Tuning a nanobody against EP364R

On the ERCC4 domain-containing protein EP364R, this nanobody covers a patch of strands, neighboring loops and the end of a helix. The surface mixes aromatic rings, small nonpolar side chains, charged groups and exposed backbone. All structures and outcomes here are computed, not measured.

The target sequence: MVIQVDTREHKSEWERIQSQFDSLGVQYFRSKLYCGDYQSLENAKLCIDRKKDLQEICGNICQQHERFKAELIRAREAGIQLIILCEHGSDIKSVGDVYFWENPRKHKVIWKTVNGKKVKTVISDKAVDGCQLYKSLCTIRDKYGVRFEFCTKEETGRRIVELLT

The starting nanobody: EVQLLESGGGLVQPGGSLRLSCAASGFTSSSNPASWVRQAPGKGPEWVSAIDDDGGNTDYADSVKGRFTISRDNSKNTLYLQMNSLRAEDTAVYYCAKFDIVNGRSSVYRGQGTLVTVSS

Predicted complex (target, then binder):
């Protein structure tokens, strides 16, 4: 298997994944992809788009919705099965686990000065919770045919090879 | 309608040189990324080299670095592989491969290949 790696993948993330591919003996090269981040030369109908965590997915859905939706449509129209591989960590192994995810930004606290005193202030009370994200992922999966897969950052290279095989 | 035609293969002595060409037609974009892959008898495909759509980025397998040079001429829809300092282990059928969207469907295309034989 030879894996094409999109040239726009962030340098530090790529260096980690490159090291994992090297440990697995996988052949790869850097060249611009039509969509996603990773694709096998042996299968033009399957592509992986890497997300670092559930917060990045929240950002795609809420803040970058039109860009995210456009890539989902672009893949579907080209007959490409898109797999979103989320490196969130060991607590999230499937879409079902997302339901119980406690979004740390929902209770993020900072210190602000009010009337000359420091007070503990909750910010981001409007952050998406796990239940809301789960429902959104199910809707996206059903509407666009995309798959959601999960791993730890240490597993990413192995999971990419497994999913592209 | 979609075609890739490799040429330039042949019999050459170790240390010799060959230049392979791949002429492309019927693609939706002349700028799509392209690669050379080779297959020795009885072995699986081995990636050799790749070049970006505009020629700005190239990459090579460790086994050919410093000996092979990939290039392209988008005005002619042609991909090249200059092979120098050839070795017996370079003996293989060489294919060019190109990804494209044709008739609304994503596919990878490759030609019939050109045989390179390196023999003393």
């Amino acid at each position: 298997m030879v894996i094409q790696v999109d040239t726009r993948e962030h340098k530090s993330e790529w260096e980690r994944i490159q090291s994992q591919f090297d440990s697995l003996g996988v052949q790869y090269f850097r060249s611009k992809l039509y969509c996603g981040d990773y694709q096998s030369l042996e299968n033009a109908k399957l592509c992986i788009d890497r997300k670092k965590d559930l917060q990045e997915i929240c950002g795609n859905i809420c803040q970058q919705h039109e860009r995210f939706k456009a890539e989902l449509i672009r893949a579907r129209e080209a007959g490409i099965q898109l797999i979103i591989l989320c490196e969130h960590g060991s607590d999230i192994k499937s879409v079902g686990d997302v339901y119980f995810w406690e979004n740390p930004r929902k209770h993020k606290v900072i210190w602000k000065t009010v009337n000359g005193k420091k007070v503990k202030t909750v910010i981001s009370d409007k952050a998406v919770d796990g239940c809301q994200l789960y429902k959104s992922l199910c809707t996206i999966r059903d509407k666009y045919g995309v798959r959601f897969e999960f791993c730890t950052k240490e597993e990413t290279g192995r999971r990419i090879v497994e999913l592209l095989t | 309608e979609v075609q890739l035609l490799e040429s330039g293969g042949g019999l050459v002595q170790p240390g010799g040189s060959l230049r392979l060409s791949c002429a492309a037609s019927g693609f939706t974009s002349s700028s799509n990324p392209a690669s050379w892959v080779r297959q020795a008898p009885g072995k699986g495909p081995e990636w050799v080299s790749a070049i970006d759509d505009d020629g700005g980025n190239t990459d090579y397998a460790d086994s050919v670095k410093g000996r092979f040079t990939i290039s392209r001429d988008n005005s002619k829809n042609t991909l090249y592989l200059q092979m120098n300092s050839l070795r017996a282990e370079d003996t293989a059928v060489y294919y060019c491969a190109k990804f494209d969207i044709v008739n609304g469907r994503s596919s990878v295309y490759r030609g019939q290949g050109t045989l390179v034989t390196v023999s003393s």

Residues are numbered sequentially along each chain, not by an antibody scheme. The binder engages mainly through its CDR2 and CDR3 loops, with help from framework Trp47. Each step makes one or more substitutions in the running best, initially the starting design.

1. In the binder's CDR3, Arg105 sits near another positive charge, target Lys45. Does Arg105Trp help, hurt or make no difference? It hurts predicted binding, and the variant cannot be placed reliably. Removing a repulsion sounds attractive, but a rigid ring may fit here less well than flexible arginine.

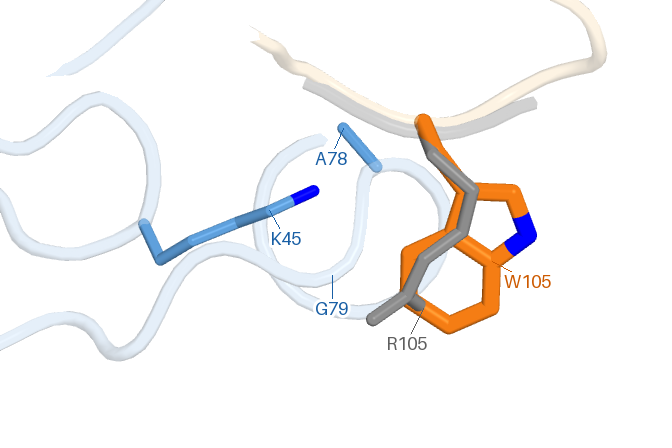
Arg105Trp, with the old side chain in gray, the new one in orange, and target Lys45, Ala78 and Gly79 in blue. Throughout, dashed lines are the polar contacts of just the one model drawn; the text follows the consensus of the predictions, so the two can differ.

2. In CDR2, binder Asp52 hydrogen-bonds to target Ser31 and Asn57 grazes target Thr7 and Arg30, while CDR3's Phe99 rests against target Tyr34 and Ala44. Should Asp52Phe/Asn57Thr/Phe99Lys be a priority to make? No, predicted binding falls sharply. No dependable structure emerges, and although a lost hydrogen bond or lost aromatic packing could explain this, the blame cannot be divided.

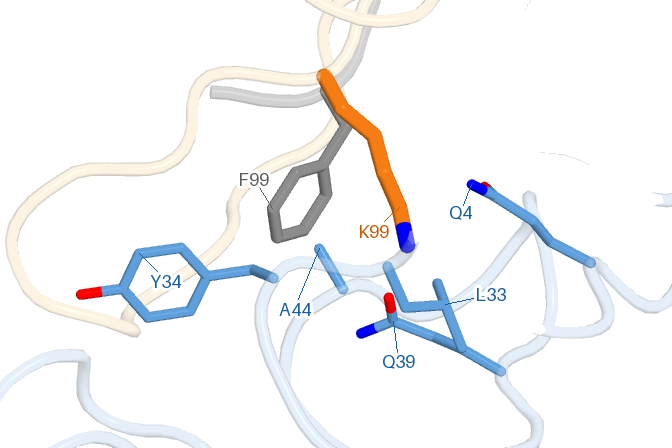
Phe99Lys laid onto the earlier pose, near target Tyr34, Gln39 and Ala44.

3. Binder Ile51, in CDR2, only brushes target Ser31. Does Ile51Gln strengthen, weaken or preserve binding? It preserves it, by this estimate. Glutamine makes the same faint contact, suggesting that this side chain contributes little to the interface. The running best keeps isoleucine.

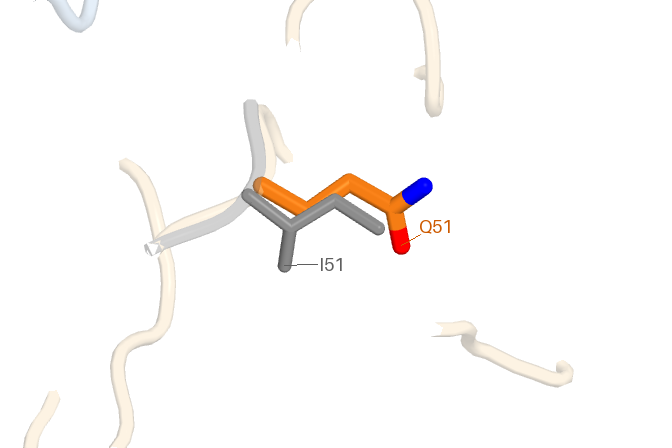
Ile51Gln, with no target residue close enough to draw.

4. Binder Ser107, in CDR3, lies just within reach of target Ala44. Does the Ser107Tyr variant bind more tightly than the running best? No, modelled binding is weaker. Its placement is uncertain, but a large ring might disturb the adjacent binder residues, which both contact the target.

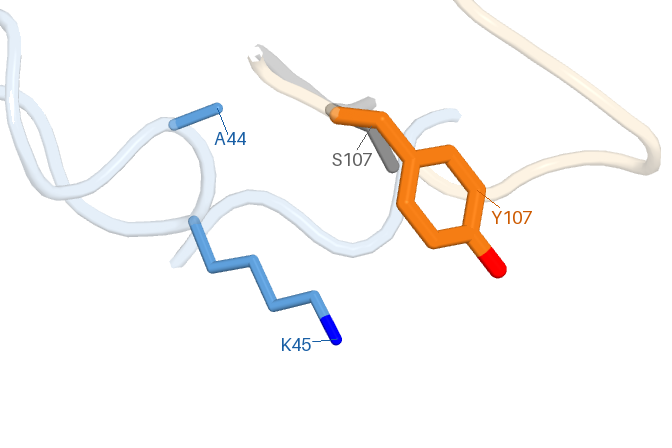
Ser107Tyr beside target Ala44 and Lys45.

5. CDR3's Gly104 skims Glu77 and Ala78 on the target helix. True or false: Gly104Val would cost the binder some binding. True, and the predicted loss is large, with no convincing docked arrangement. Valine branches close to the backbone and may resist a loop shape that glycine adopts easily.

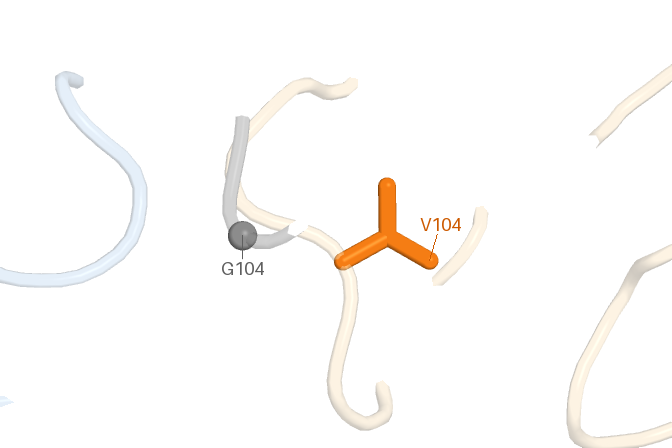
Gly104Val, with no target residue near enough to show.

6. Binder Asp52 offers target Ser31 a short, acidic hydrogen-bond partner. How does Asp52Lys rate: helpful, harmful or neutral? Very harmful, in the prediction. The complex is left unresolved, but lysine probably forfeits that bond while bringing positive charge toward target Arg30 and Lys32.

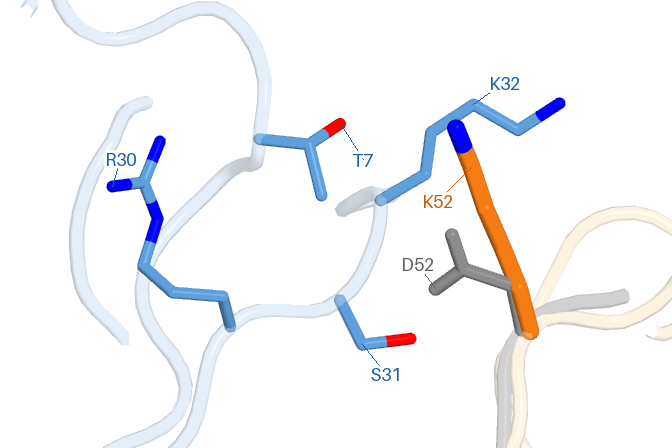
Asp52Lys laid onto the earlier pose, near target Arg30, Ser31 and Lys32.

7. Binder Asn57 makes only glancing contact with target Thr7 and Arg30. Is Asn57Gln worth prioritizing? No, binding is expected to fall. The variant finds no clear position, and such light starting contacts do not explain why lengthening the amide side chain by one carbon matters.

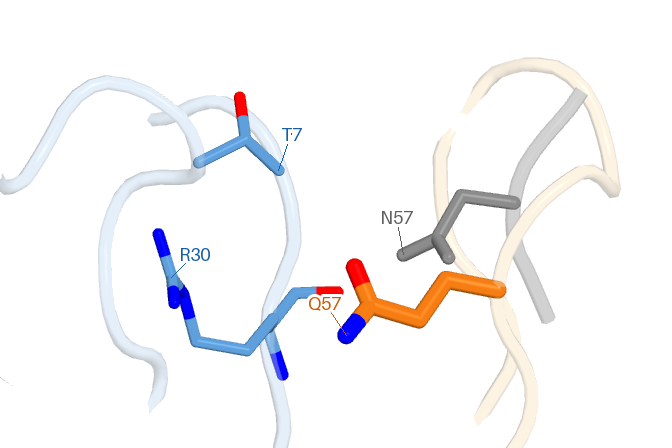
Asn57Gln beside target Thr7 and Arg30.

8. In CDR2, Ala50 lies against target Phe29 and Asp52 bonds to target Ser31, while CDR3's Val108 meets target Ala44. What is the best estimate for Ala50Trp/Asp52His/Val108Leu: stronger, weaker or preserved binding? Much weaker, by this estimate, and without a trustworthy structure. Tryptophan could crowd target Phe29, though losing the aspartate might be enough by itself.

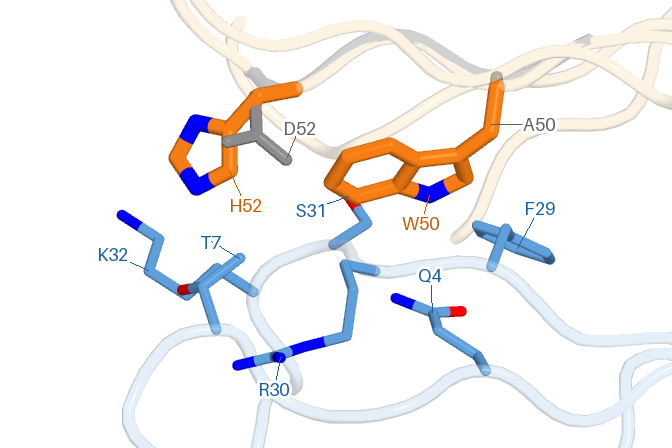
Ala50Trp/Asp52His laid onto the earlier pose, near target Phe29, Arg30, Ser31 and Lys32.

9. Binder Gly104 has no side chain and hardly reaches target Glu77 and Ala78. Does Gly104Trp give tighter binding than the running best? No, computed binding is far weaker. No reliable pose results, and tryptophan's nonpolar bulk may, like valine's, be hard to accommodate in this part of the loop.

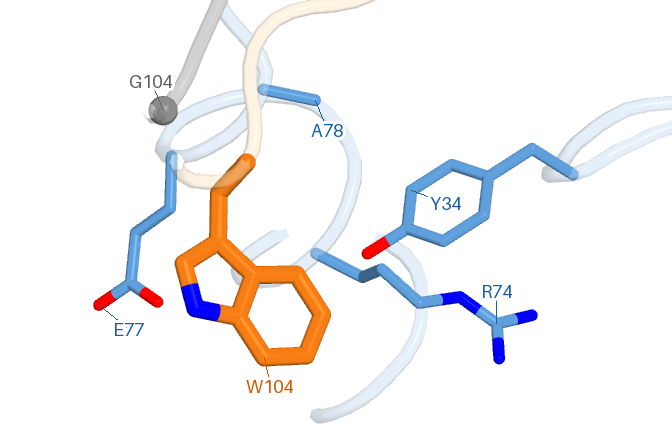
Gly104Trp with target Tyr34, Arg74, Glu77 and Ala78.

10. Leucine roughly matches the shape of binder Asp52, the partner of target Ser31. True or false: Asp52Leu would give up some binding. True, much of the predicted binding is lost, and the placement is unclear. Since neutral leucine fares badly just as lysine does, the aspartate's hydrogen bond or negative charge probably matters in its own right.

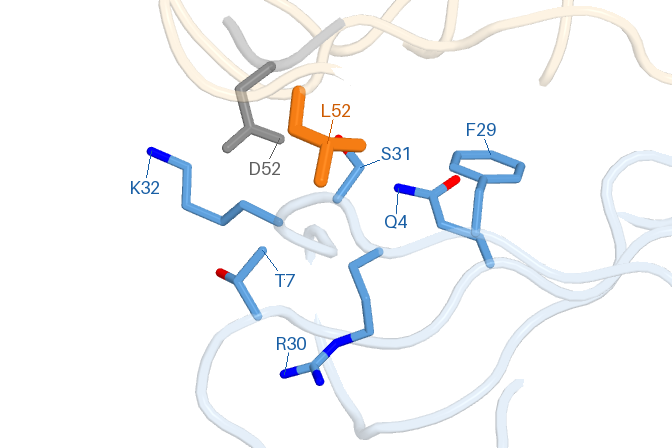
Asp52Leu laid onto the earlier pose, near target Phe29, Ser31 and Lys32.

11. Binder Gly104 still sits at the fringe of target Glu77 and Ala78. Does Gly104Asp help, hurt or change nothing? It helps predicted binding, and the variant becomes the running best. The backbone of Asp104 hydrogen-bonds to the backbone of target Glu77, while binder Phe99 trades target Tyr34 for Gln39 and Leu41. Aspartate tolerates unusual turn geometries, so it may favor a useful loop shape that valine and tryptophan do not.

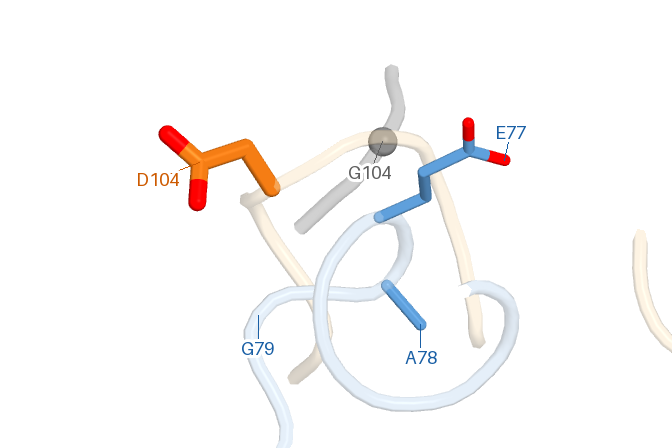
Gly104Asp near target Glu77, Ala78 and Gly79, with the old binder laid onto the new pose.

12. In CDR3, Ile101 leans on target Tyr34, Asp104 bonds to target Glu77, and Val108 touches target Asn43 and Ala44. Should Ile101Val/Asp104Gly/Val108Ile get priority? Yes, predicted binding rises, and this becomes the running best. Val101 contacts target Tyr34 and Ala78, Ile108 meets target Glu42 and Ala44, and binder Phe99 leaves target Gln39 and Leu41 to regain Tyr34. The restored glycine loses the backbone bond. Better nonpolar fit may outweigh that loss, but no single substitution can take the credit.

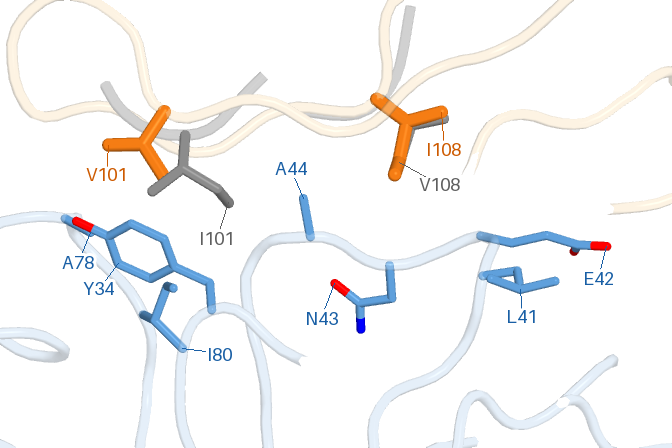
Ile101Val/Val108Ile among target Tyr34, Glu42, Ala44 and Ala78.

13. Binder Phe99 touches target Tyr34 and Ala44, Val101 touches target Tyr34 and Ala78, and Ser107 grazes target Ala44. Would Phe99Lys/Val101Thr/Ser107Lys strengthen, weaken or preserve binding? It weakens it greatly, by this estimate, leaving no credible complex. Together the substitutions probably spoil a nonpolar patch, and they may add repulsion from target Lys45.

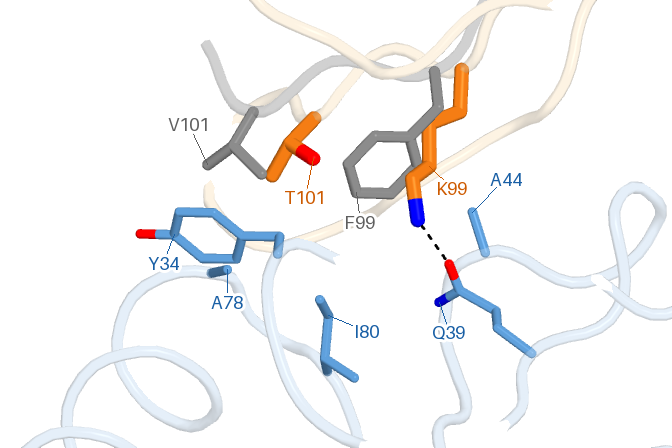
Phe99Lys/Val101Thr facing target Tyr34, Ala44, Ala78 and Ile80.

14. Binder Ala50 presses on target Phe29, which Ile51 just brushes. In the running best, binder Asn57 also lies against that ring and hydrogen-bonds to the backbone of target Arg30. Does Ala50Trp/Ile51Val/Asn57Gln bind more tightly? No, modelled binding is far weaker, with no settled arrangement. Asn57Gln is already unfavorable alone in step 7, and crowding by tryptophan may add to the damage.

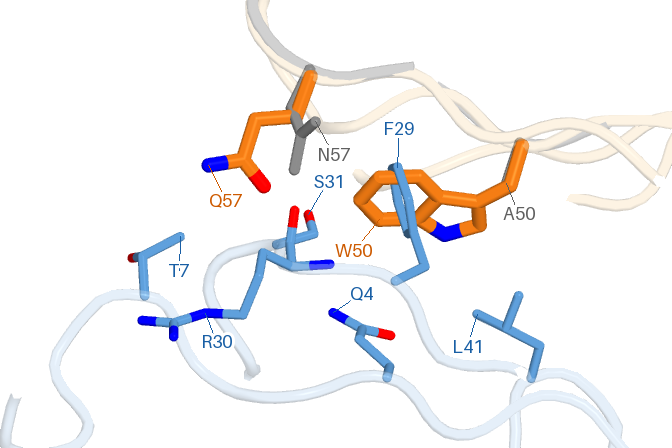
Ala50Trp/Asn57Gln laid onto the earlier pose, near target Phe29, Arg30 and Ser31.

15. CDR3's Ser106 nestles against target Ala44 and Ile80. Its hydroxyl hydrogen-bonds to the backbone of target Ala44 and Ala78, and its own backbone bonds to target Lys45 and Ala78. True or false: Ser106Ala would cost some binding. False, it gains predicted binding and is carried forward. Alanine loses the hydroxyl's bonds but keeps the packing and those made by its backbone. Burying a hydroxyl means stripping away water, and serine's bonds may not repay that cost here.

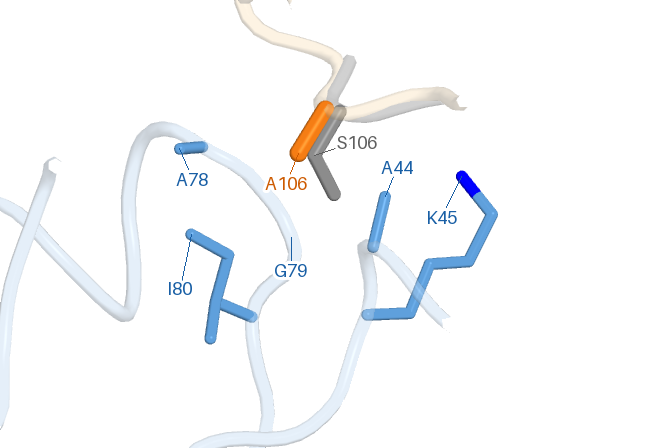
Ser106Ala among target Ala44, Lys45, Ala78 and Ile80.

16. The ring of binder Phe99 spans target Tyr34 and Ala44. Is Phe99Leu helpful, harmful or neutral? Harmful to computed binding, so phenylalanine stays. Leucine keeps target Ala44 and picks up Leu41 but loses Tyr34, suggesting that an aromatic ring fills this space better than a smaller aliphatic group.

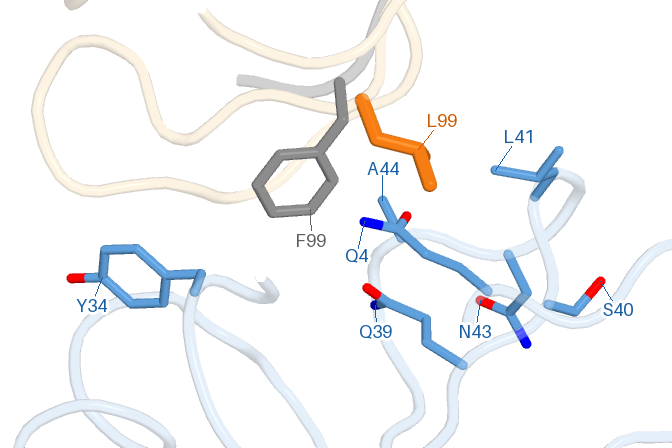
Phe99Leu with target Tyr34, Leu41 and Ala44.

The overall best comes from step 15 and differs from the start by Ile101Val/Ser106Ala/Val108Ile. It is predicted to bind far better than the starting design, with moderate confidence in the modelled interface.

Its sequence: EVQLLESGGGLVQPGGSLRLSCAASGFTSSSNPASWVRQAPGKGPEWVSAIDDDGGNTDYADSVKGRFTISRDNSKNTLYLQMNSLRAEDTAVYYCAKFDVVNGRASIYRGQGTLVTVSS

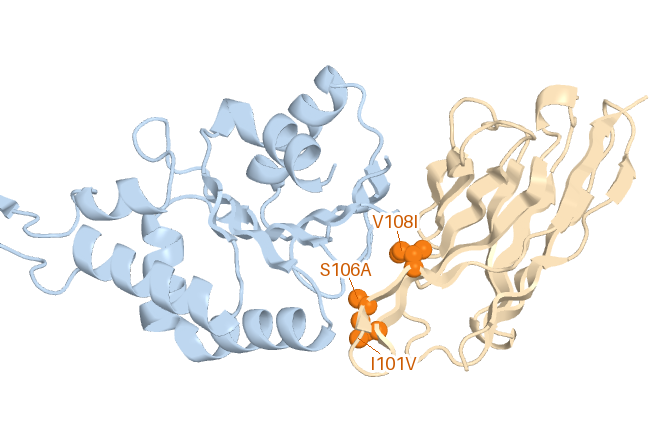
The whole final complex, with the target in pale blue, the binder in pale orange and the Ile101Val/Ser106Ala/Val108Ile side chains as orange spheres.

The predictions favor a closely fitted, nonpolar CDR3 face over target Tyr34, Ala44, Ala78 and Ile80. That means an aromatic ring at binder position 99 and a small alanine at 106, whose backbone bonds to target Lys45 and Ala78. Valine at 101 and isoleucine at 108 suit this face too, although their gain is seen only in combination. Binder position 104 accepts glycine or aspartate.

Around target Phe29, the predictions favor leaving the binder's CDR2 as it is. Ala50, Asn57 and Asp59 surround that ring, with Asn57 also bonding to the target backbone. Nearby, binder Pro33, Trp47 and Tyr60 cover target Val2, Gln4 and Gln27 between them. Binder Asp52 is worth keeping because every variant replacing it fares far worse, even though its bond to target Ser31 is not among the final contacts.

In the binder, the predictions argue against valine or tryptophan at 104, tryptophan at 105, tyrosine at 107, glutamine at 57 and leucine at 99. Tryptophan at 50 and lysine on the CDR3 face are also suspect, though neither is tested alone. This surface appears to reward small adjustments of fit over large new rings or added positive charge.